# Nanobody mutations against a Cryobacterium sigma factor

The target was a sigma-70 family RNA polymerase sigma factor from Cryobacterium, possibly just one domain of the protein.

Target sequence: MVTPLTGVSDQQKLMRSMASGSQAAFGLIYDQLSVPTFAICNHYLKSPAAVDEAMCGLWLYVWRNAAMLSGLGGSPWSIIIGTAERHAAYHAQTERLAREADISVVARR

Starting nanobody: DVQLVESGGGLVQAGGSLRLSCAASGFTSDIHFSYWGRQAPGKGREWVSGISPSGRNKAYASSVKGRFTISRDNAKNTLYLQMNNLKPEDTALYYCARGEFVPGRGKSYWGQGTQVTVSS

Computed backbone of the complex, before any changes:
Amino acid sequence: MVTPLTGVSDQQKLMRSMASGSQAAFGLIYDQLSVPTFAICNHYLKSPAAVDEAMCGLWLYVWRNAAMLSGLGGSPWSIIIGTAERHAAYHAQTERLAREADISVVARR
Amino acid sequence: DVQLVESGGGLVQAGGSLRLSCAASGFTSDIHFSYWGRQAPGKGREWVSGISPSGRNKAYASSVKGRFTISRDNAKNTLYLQMNNLKPEDTALYYCARGEFVPGRGKSYWGQGTQVTVSS
């Protein structure tokens, strides 16, 4: 069940407006979704710096790919939430692998 | 010159209240997610509460929900944290942070923090 304040048709209109370069449309989308996407990033990531980096990367991706995202079927909000989960999981794996590489370097000394 | 400056920390007895402020200056974008984090002695930083650009949407860590209230005054470019019913485990350096979006880049900023110490 999707629980947005905005219906799917209105979500699609906002996404298309953002894809056309509207920063006002971005602001409305970000205002609705920044809190839940931040919560997702915070769930997957251990450090505040990693959470902030993931948030910045996610929302730059959404901005840059708005046309492609608006062309997908279903709810754009659901798509952005799913993207946030994949994005945060990717960052969590990268964070773990970087930590393992640092341990390996220290062990060789 | 971008700055985030926290204030309002101090020493308070358990059950007491404090209000933290975070004044922002030098920013050029109005589109920003803002939050409070904290770092207890000998521990990593943790997220406390976040707020959407309009102030309409808010979230809280479970440990502070019902006791802390985040708010913002966009005309004054200031973020607030009202902390009620304080507990010794709330003792930490509290910092504000801002995630800023501009087309072509995103950037995060942190303040230096204000100390909150809760005595039992």

The site was almost entirely helical. It included the target's aromatic residues Phe26, Tyr30, Phe38, Trp59 and Trp63, along with the acidic Asp31 and Asp52. Residues are numbered sequentially along each chain, without an antibody numbering scheme.

All structures and binding effects described here, however plausible, were computed rather than measured. Each candidate was made from, and compared with, the best design up to that point, called the parent sequence.

## Lys107→Arg

Lys107→Arg was predicted to leave the binder about as potent as the parent sequence. Both side chains only grazed target Cys56 from CDR3, so one positive charge replaced another at the fringe of the interface. Lysine was retained.

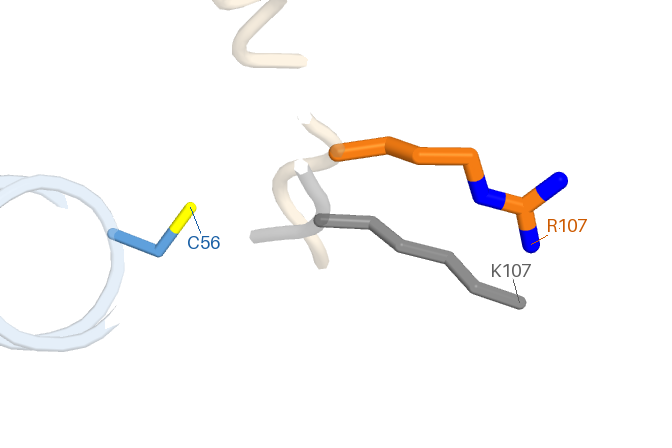
Lys107→Arg beside target Cys56, with the old side chain in gray, the new one in orange and the target in blue. These views use one predicted model apiece and draw its polar contacts as dashes; the description keeps to bonds found in a majority of the models.

## Ser52→Trp

Incorporating Ser52→Trp sharply reduced predicted affinity. The small CDR2 serine had rested against target Asp31 and hydrogen-bonded to it, whereas the tryptophan variant could not be placed reliably. There may have been too little room for an indole ring, and serine stayed.

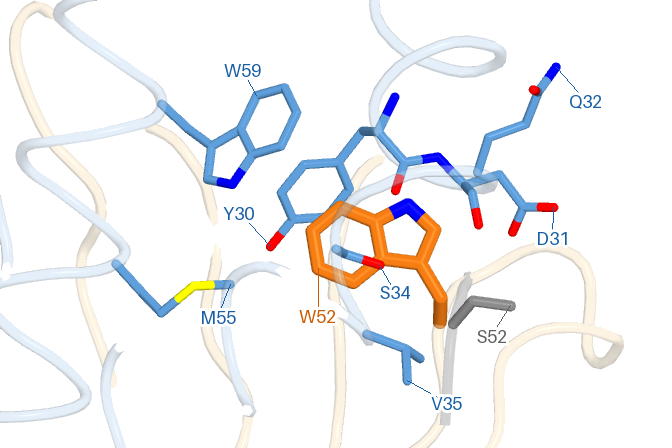
Ser52→Trp laid onto the parent's pose, near target Tyr30, Asp31, Gln32, Ser34 and Val35.

## Phe33→Leu and Pro103→Gly

In silico, the affinity of the Phe33→Leu and Pro103→Gly variant was on par with that of the parent sequence. In CDR1, leucine kept phenylalanine's contacts with target Tyr30, Ser34 and Phe38 but missed Val35. In CDR3, glycine only brushed target Gln23 and Trp63, where proline had packed. These losses seemed tolerable, but neither mutation was kept.

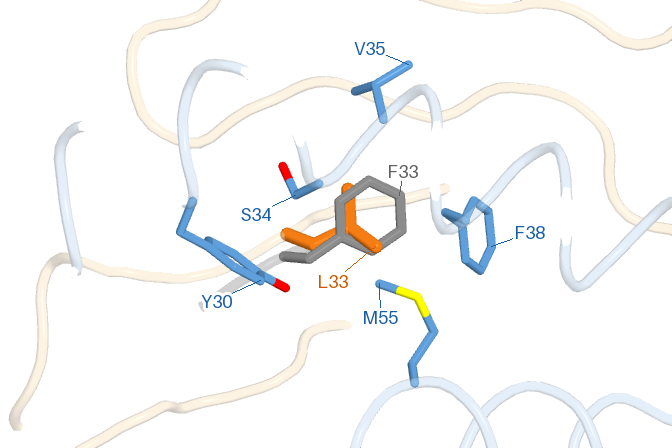
Phe33→Leu among target Tyr30, Ser34, Val35 and Phe38.

## Phe33→Trp

The predicted affinity conferred by Phe33→Trp trailed that of the parent sequence. Phenylalanine had fitted against target Tyr30, Ser34, Val35 and Phe38. The larger ring may have crowded this patch, although the variant gave no dependable pose to confirm it. The mutation was dropped.

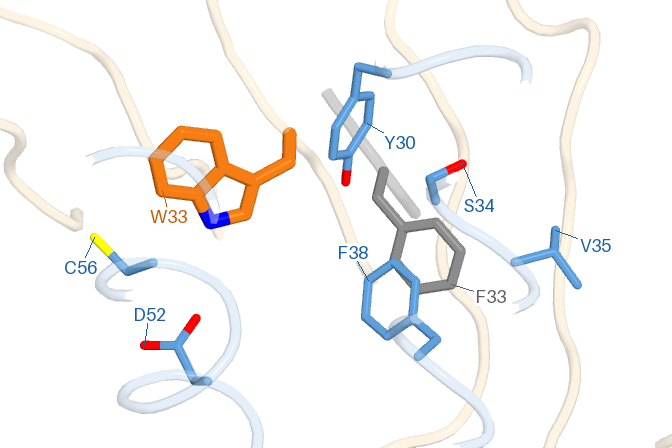
Phe33→Trp with target Tyr30, Ser34, Val35, Phe38 and Asp52.

## Phe33→Met and Asn57→Phe

Phe33→Met and Asn57→Phe, applied together, yielded a tighter binder in the model. The flexible, nonpolar methionine preserved the packing against target Tyr30, Ser34, Val35 and Phe38. In CDR2, Asn57 had hydrogen-bonded to the backbone of target Asp31 and touched Val35; phenylalanine instead lay against target Asp31 and Gln32. Binder Trp110 also gained contact with target Pro48.

A more adaptable fit at position 33 or a broader surface at 57 could have helped, but their contributions were not separated. Both mutations entered the parent sequence.

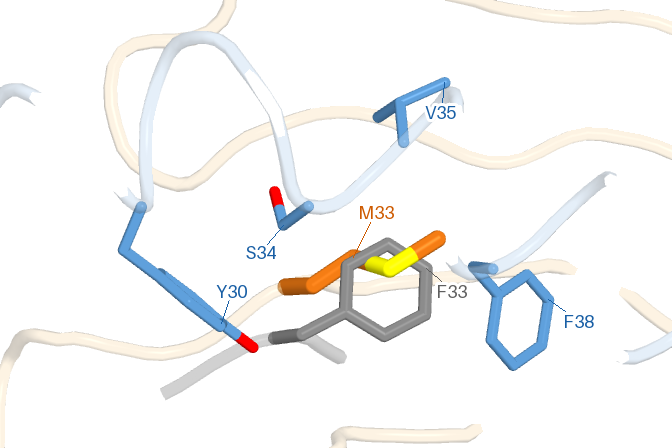
Phe33→Met among target Tyr30, Ser34, Val35 and Phe38.

## Gly99→Ile

Gly99→Ile was predicted to make the binder more potent than the parent sequence. The CDR3 glycine had scarcely reached target Tyr30. Isoleucine hydrogen-bonded to that residue through its backbone and packed against target Phe38, Asp52 and Met55, probably filling space that glycine had left empty.

Contacts shifted further along the loop too. Binder Phe101 exchanged target Met55 for Phe26, Trp59 and Leu60, while binder Pro103 lost target Phe26. The mutation was carried forward.

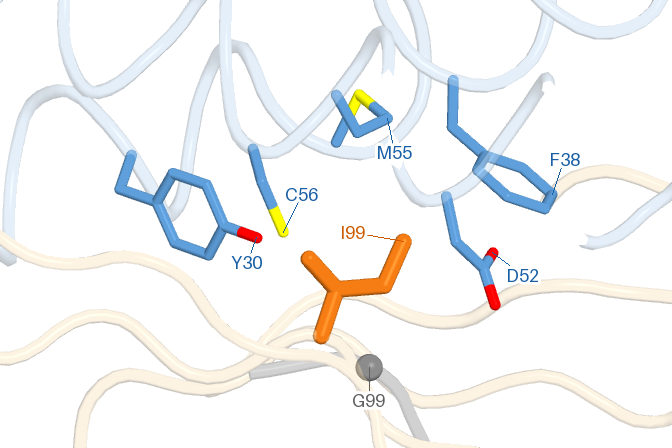
Gly99→Ile with target Tyr30, Phe38, Asp52 and Met55.

## Tyr35→Thr and Ser54→Thr

Incorporating Tyr35→Thr and Ser54→Thr reduced computed affinity. At CDR1 position 35, threonine still touched target Phe38 but lost tyrosine's packing and hydrogen bond with target Asp52. At CDR2 position 54, threonine kept serine's hydrogen bonds to target Asp31 and added packing there. The loss at 35 was the likelier cause, though this candidate did not isolate it. Both mutations were discarded.

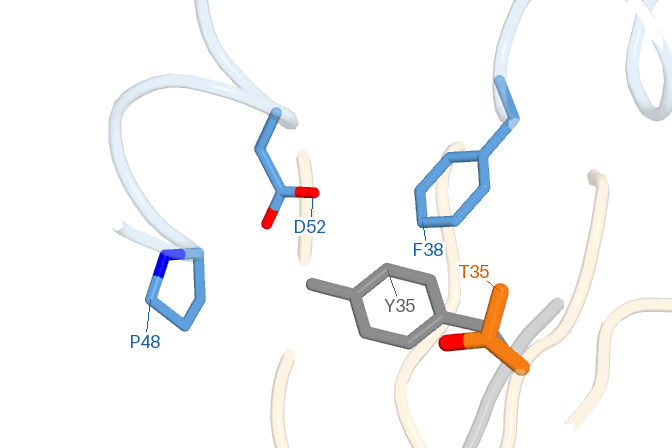
Tyr35→Thr near target Phe38, Pro48 and Asp52.

## Ile99→Thr

In silico, the Ile99→Thr variant's affinity declined relative to the parent sequence. The backbone hydrogen bond to target Tyr30 survived, but packing against target Phe38, Asp52 and Met55 disappeared, and binder Trp110 lost target Pro48 and Ala49. This suggested that isoleucine's nonpolar bulk mattered beyond the backbone bond. Isoleucine stayed.

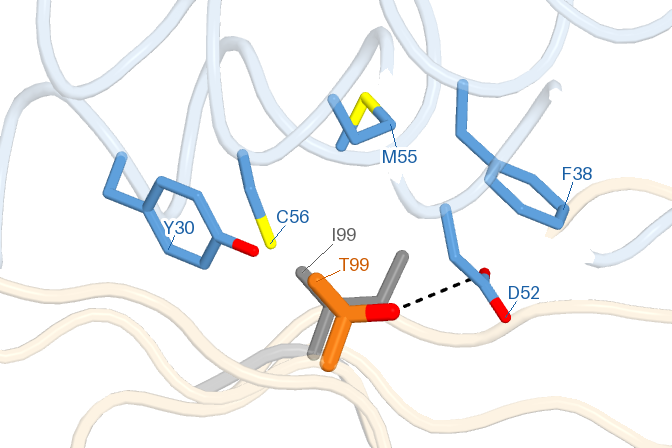
Ile99→Thr with target Tyr30, Phe38, Asp52 and Met55.

## Pro53→Arg

Pro53→Arg, applied to this binder, yielded tighter predicted binding. The CDR2 proline had packed against target Tyr30 and Asp31, whereas arginine formed a backbone hydrogen bond to Asp31. Proline lacks a backbone NH, so gaining that donor may have mattered, as may a positive charge near the acid, although no salt bridge was seen.

Binder Ser52 lost its own hydrogen bond to target Asp31, binder Met33 lost target Val35, and binder Phe101 traded target Trp63 for Cys56. This candidate became the parent sequence.

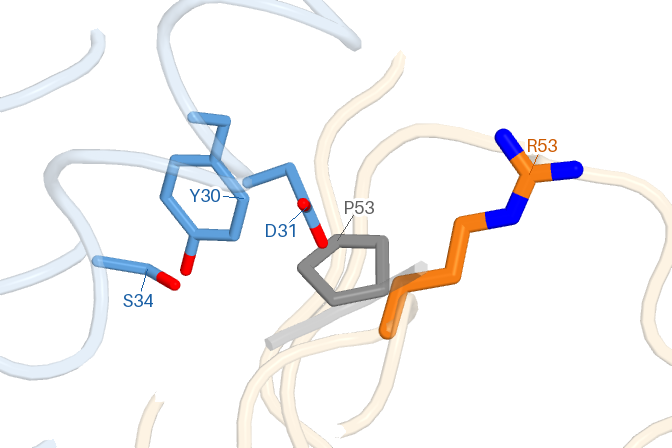
Pro53→Arg beside target Tyr30, Asp31 and Ser34.

## Ile31→Val and Ser52→His

Ile31→Val with Ser52→His was predicted to render the binder far less potent than the parent sequence. Ile31 in CDR1 had covered target Phe26, Gly27 and Tyr30, and Ser52 had sat against target Asp31. The variant had no trustworthy pose. Crowding at binder position 52 would agree with the tryptophan result, but shortening Ile31 could also have contributed. Neither mutation was kept.

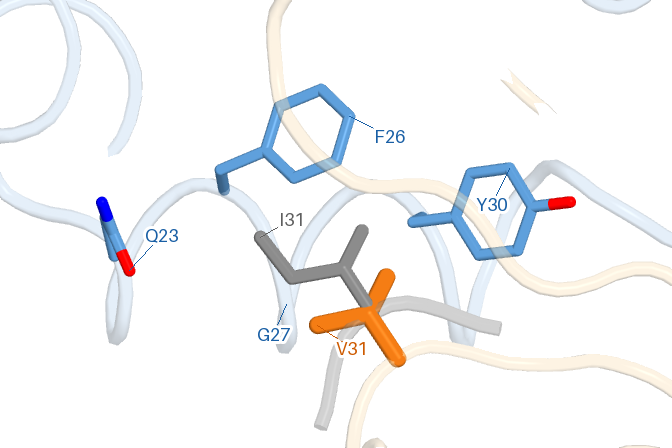
Ile31→Val near target Gln23, Phe26, Gly27 and Tyr30.

## Met33→Thr

Incorporating Met33→Thr greatly reduced modelled affinity. Threonine hydrogen-bonded to target Tyr30 and Ser34 and still packed against Tyr30, but gave up methionine's packing with Ser34 and Phe38. Binder Ile99 lost its backbone bond to target Tyr30, while binder Trp110 gained target Pro48. The new polar bonds apparently could not replace a longer hydrophobic side chain, and methionine was retained.

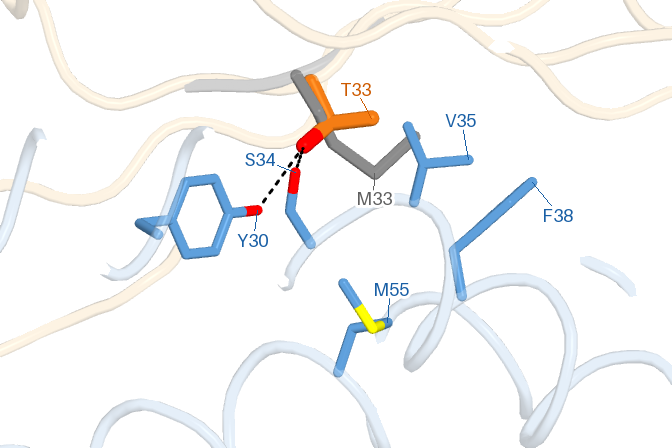
Met33→Thr among target Tyr30, Ser34, Val35 and Phe38.

## Gly104→Val

In silico, the Gly104→Val variant's affinity roughly matched that of the parent sequence. The CDR3 glycine had skimmed target Leu60, Trp63 and Arg64, and valine skimmed only Leu60, so the added bulk found little to pack against. Binder Ile99 lost its backbone bond to target Tyr30 without evident cost. Glycine stayed.

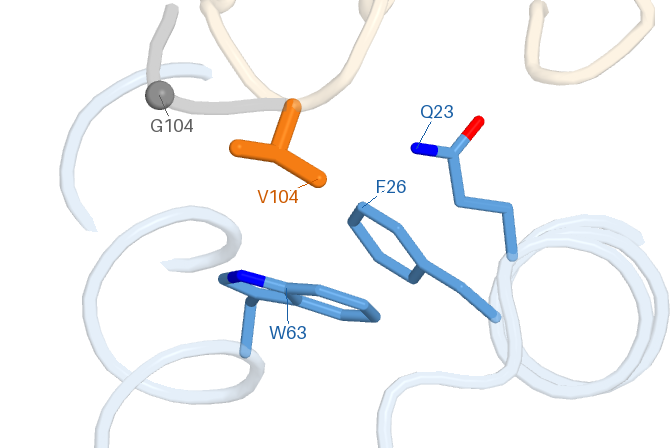
Gly104→Val near target Gln23, Phe26 and Trp63, with the parent laid onto the new pose.

## Ser54→Tyr and Phe101→Tyr

The predicted affinity conferred by Ser54→Tyr and Phe101→Tyr fell far below that of the parent sequence. Binder Tyr54 packed against target Asp31 and kept the backbone bond, but lost serine's side-chain hydrogen bond. Binder Tyr101 retained target Phe26, Cys56 and Trp59, exchanged Leu60 for Tyr30, and hydrogen-bonded to the backbone of target Met55.

The missing serine bond, a hydroxyl in a largely nonpolar patch, or both could have been responsible. The pair was discarded.

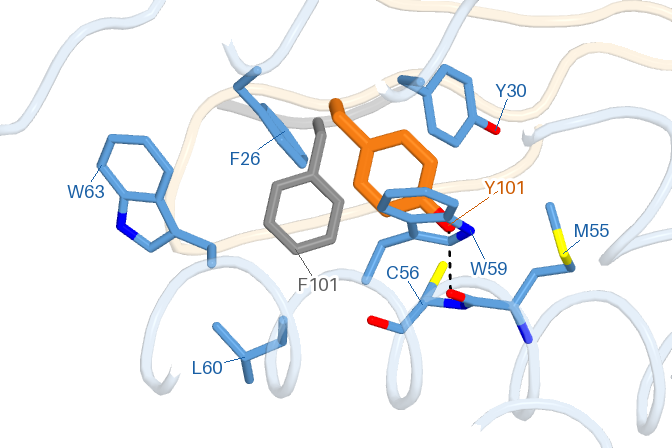
Phe101→Tyr with target Phe26, Tyr30, Met55, Cys56, Trp59 and Leu60.

## Pro103→Ser

Pro103→Ser yielded a binder computed to be about equivalent to the parent sequence. Proline's packing against target Gln23 and Trp63 faded to light contact. Binder Ile31 gained target Gln23, and binder Ile99 lost its backbone bond to target Tyr30. As with glycine earlier, the proline's contacts seemed dispensable, but the parent sequence was unchanged.

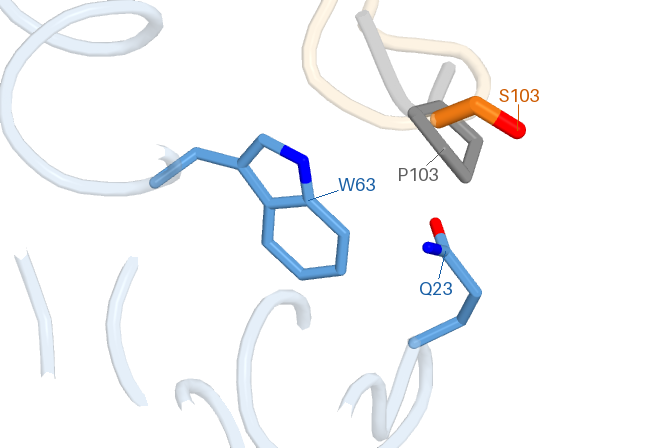
Pro103→Ser beside target Gln23 and Trp63.

## Tyr35→Ile and Gly104→Ile

Tyr35→Ile with Gly104→Ile was predicted to make the binder much less potent than the parent sequence. Ile35 kept target Phe38 but lost the packing and hydrogen bond with target Asp52, and binder Ile99 also lost that aspartate. Ile104 remained peripheral, just reaching target Leu60.

New contacts from binder Met33 to target Val35 and from binder Trp110 to target Pro48 did not compensate. Because valine at 104 had been neutral, position 35 was the likelier cause. Both mutations were dropped.

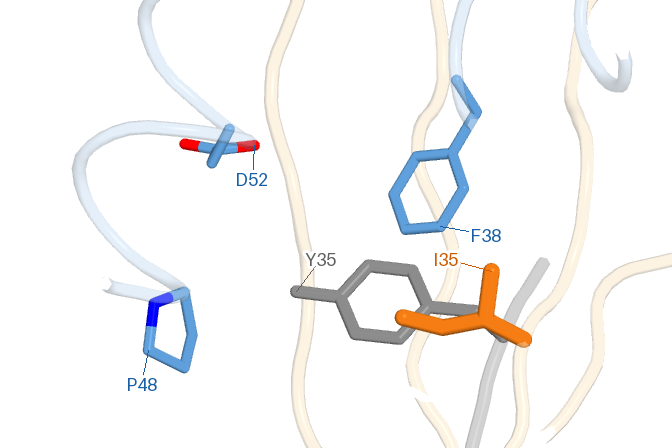
Tyr35→Ile near target Phe38, Pro48 and Asp52.

## Phe101→Val

Incorporating Phe101→Val did not appreciably alter predicted affinity. Valine kept the contacts with target Phe26, Trp59 and Leu60 and exchanged Cys56 for Tyr30. This patch appeared to accept a smaller hydrophobic side chain without requiring a ring. Phenylalanine remained in the parent sequence.

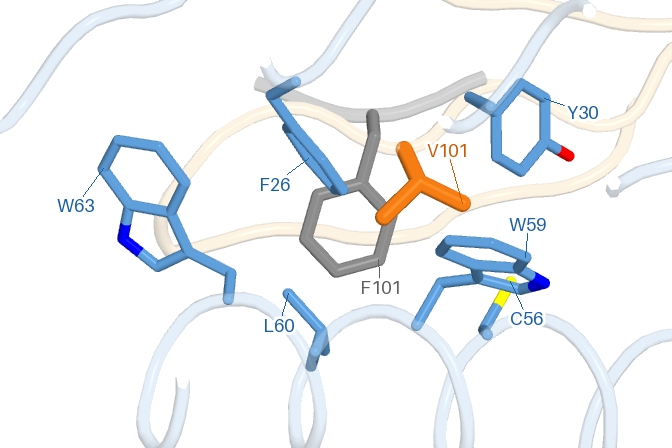
Phe101→Val with target Phe26, Tyr30, Cys56, Trp59 and Leu60.

## Tyr35→Phe

In silico, the Tyr35→Phe variant's affinity declined steeply relative to the parent sequence. Removing only the hydroxyl left the ring against target Phe38 but abolished its hydrogen bond and packing with target Asp52. That aspartate also lost packing from binder Ile99 and a hydrogen bond from binder Trp110. The hydroxyl therefore seemed to anchor a small network around the acid, and tyrosine was retained.

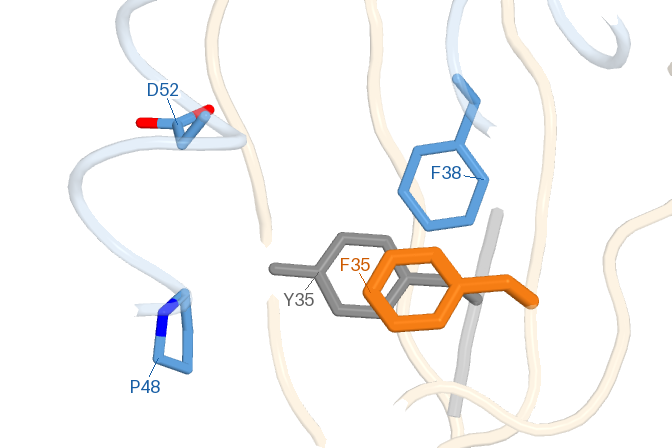
Tyr35→Phe near target Phe38, Pro48 and Asp52.

## Phe33→Met, Pro53→Arg, Asn57→Phe and Gly99→Ile combined

The best design carried these four mutations and was predicted to bind far better than the starting nanobody, with a confidently modelled interface.

Final sequence: DVQLVESGGGLVQAGGSLRLSCAASGFTSDIHMSYWGRQAPGKGREWVSGISRSGRFKAYASSVKGRFTISRDNAKNTLYLQMNNLKPEDTALYYCARIEFVPGRGKSYWGQGTQVTVSS

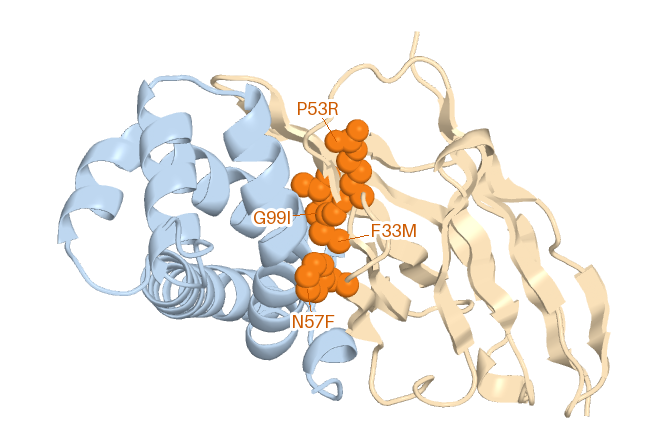
The final complex, with the target in pale blue, the binder in pale orange and the side chains that differ from the start as orange spheres.

## What the predictions favored

The predictions favored hydrophobic packing combined with hydrogen bonds to two target aspartates. Target Asp52 was best served by binder Tyr35, supported by Ser108 and Trp110; every candidate that replaced the tyrosine fared worse. Around target Asp31, the preferred CDR2 had a small Ser52, arginine rather than proline at 53, a hydrogen-bonding Ser54, and Phe57, which was only introduced alongside Met33.

Near target Tyr30 and Phe38, the predictions favored a fairly long nonpolar side chain such as methionine at binder position 33, and isoleucine at 99. Binder Ile31 and Phe101 covered the area around target Phe26, with valine doing about as well at 101. The mutations tried at binder positions 103, 104 and 107 appeared to matter little.

The changes to avoid in the binder were loss of the Tyr35 hydroxyl, bulky rings at 52, tryptophan at 33, and a short, polar threonine at 33 or 99.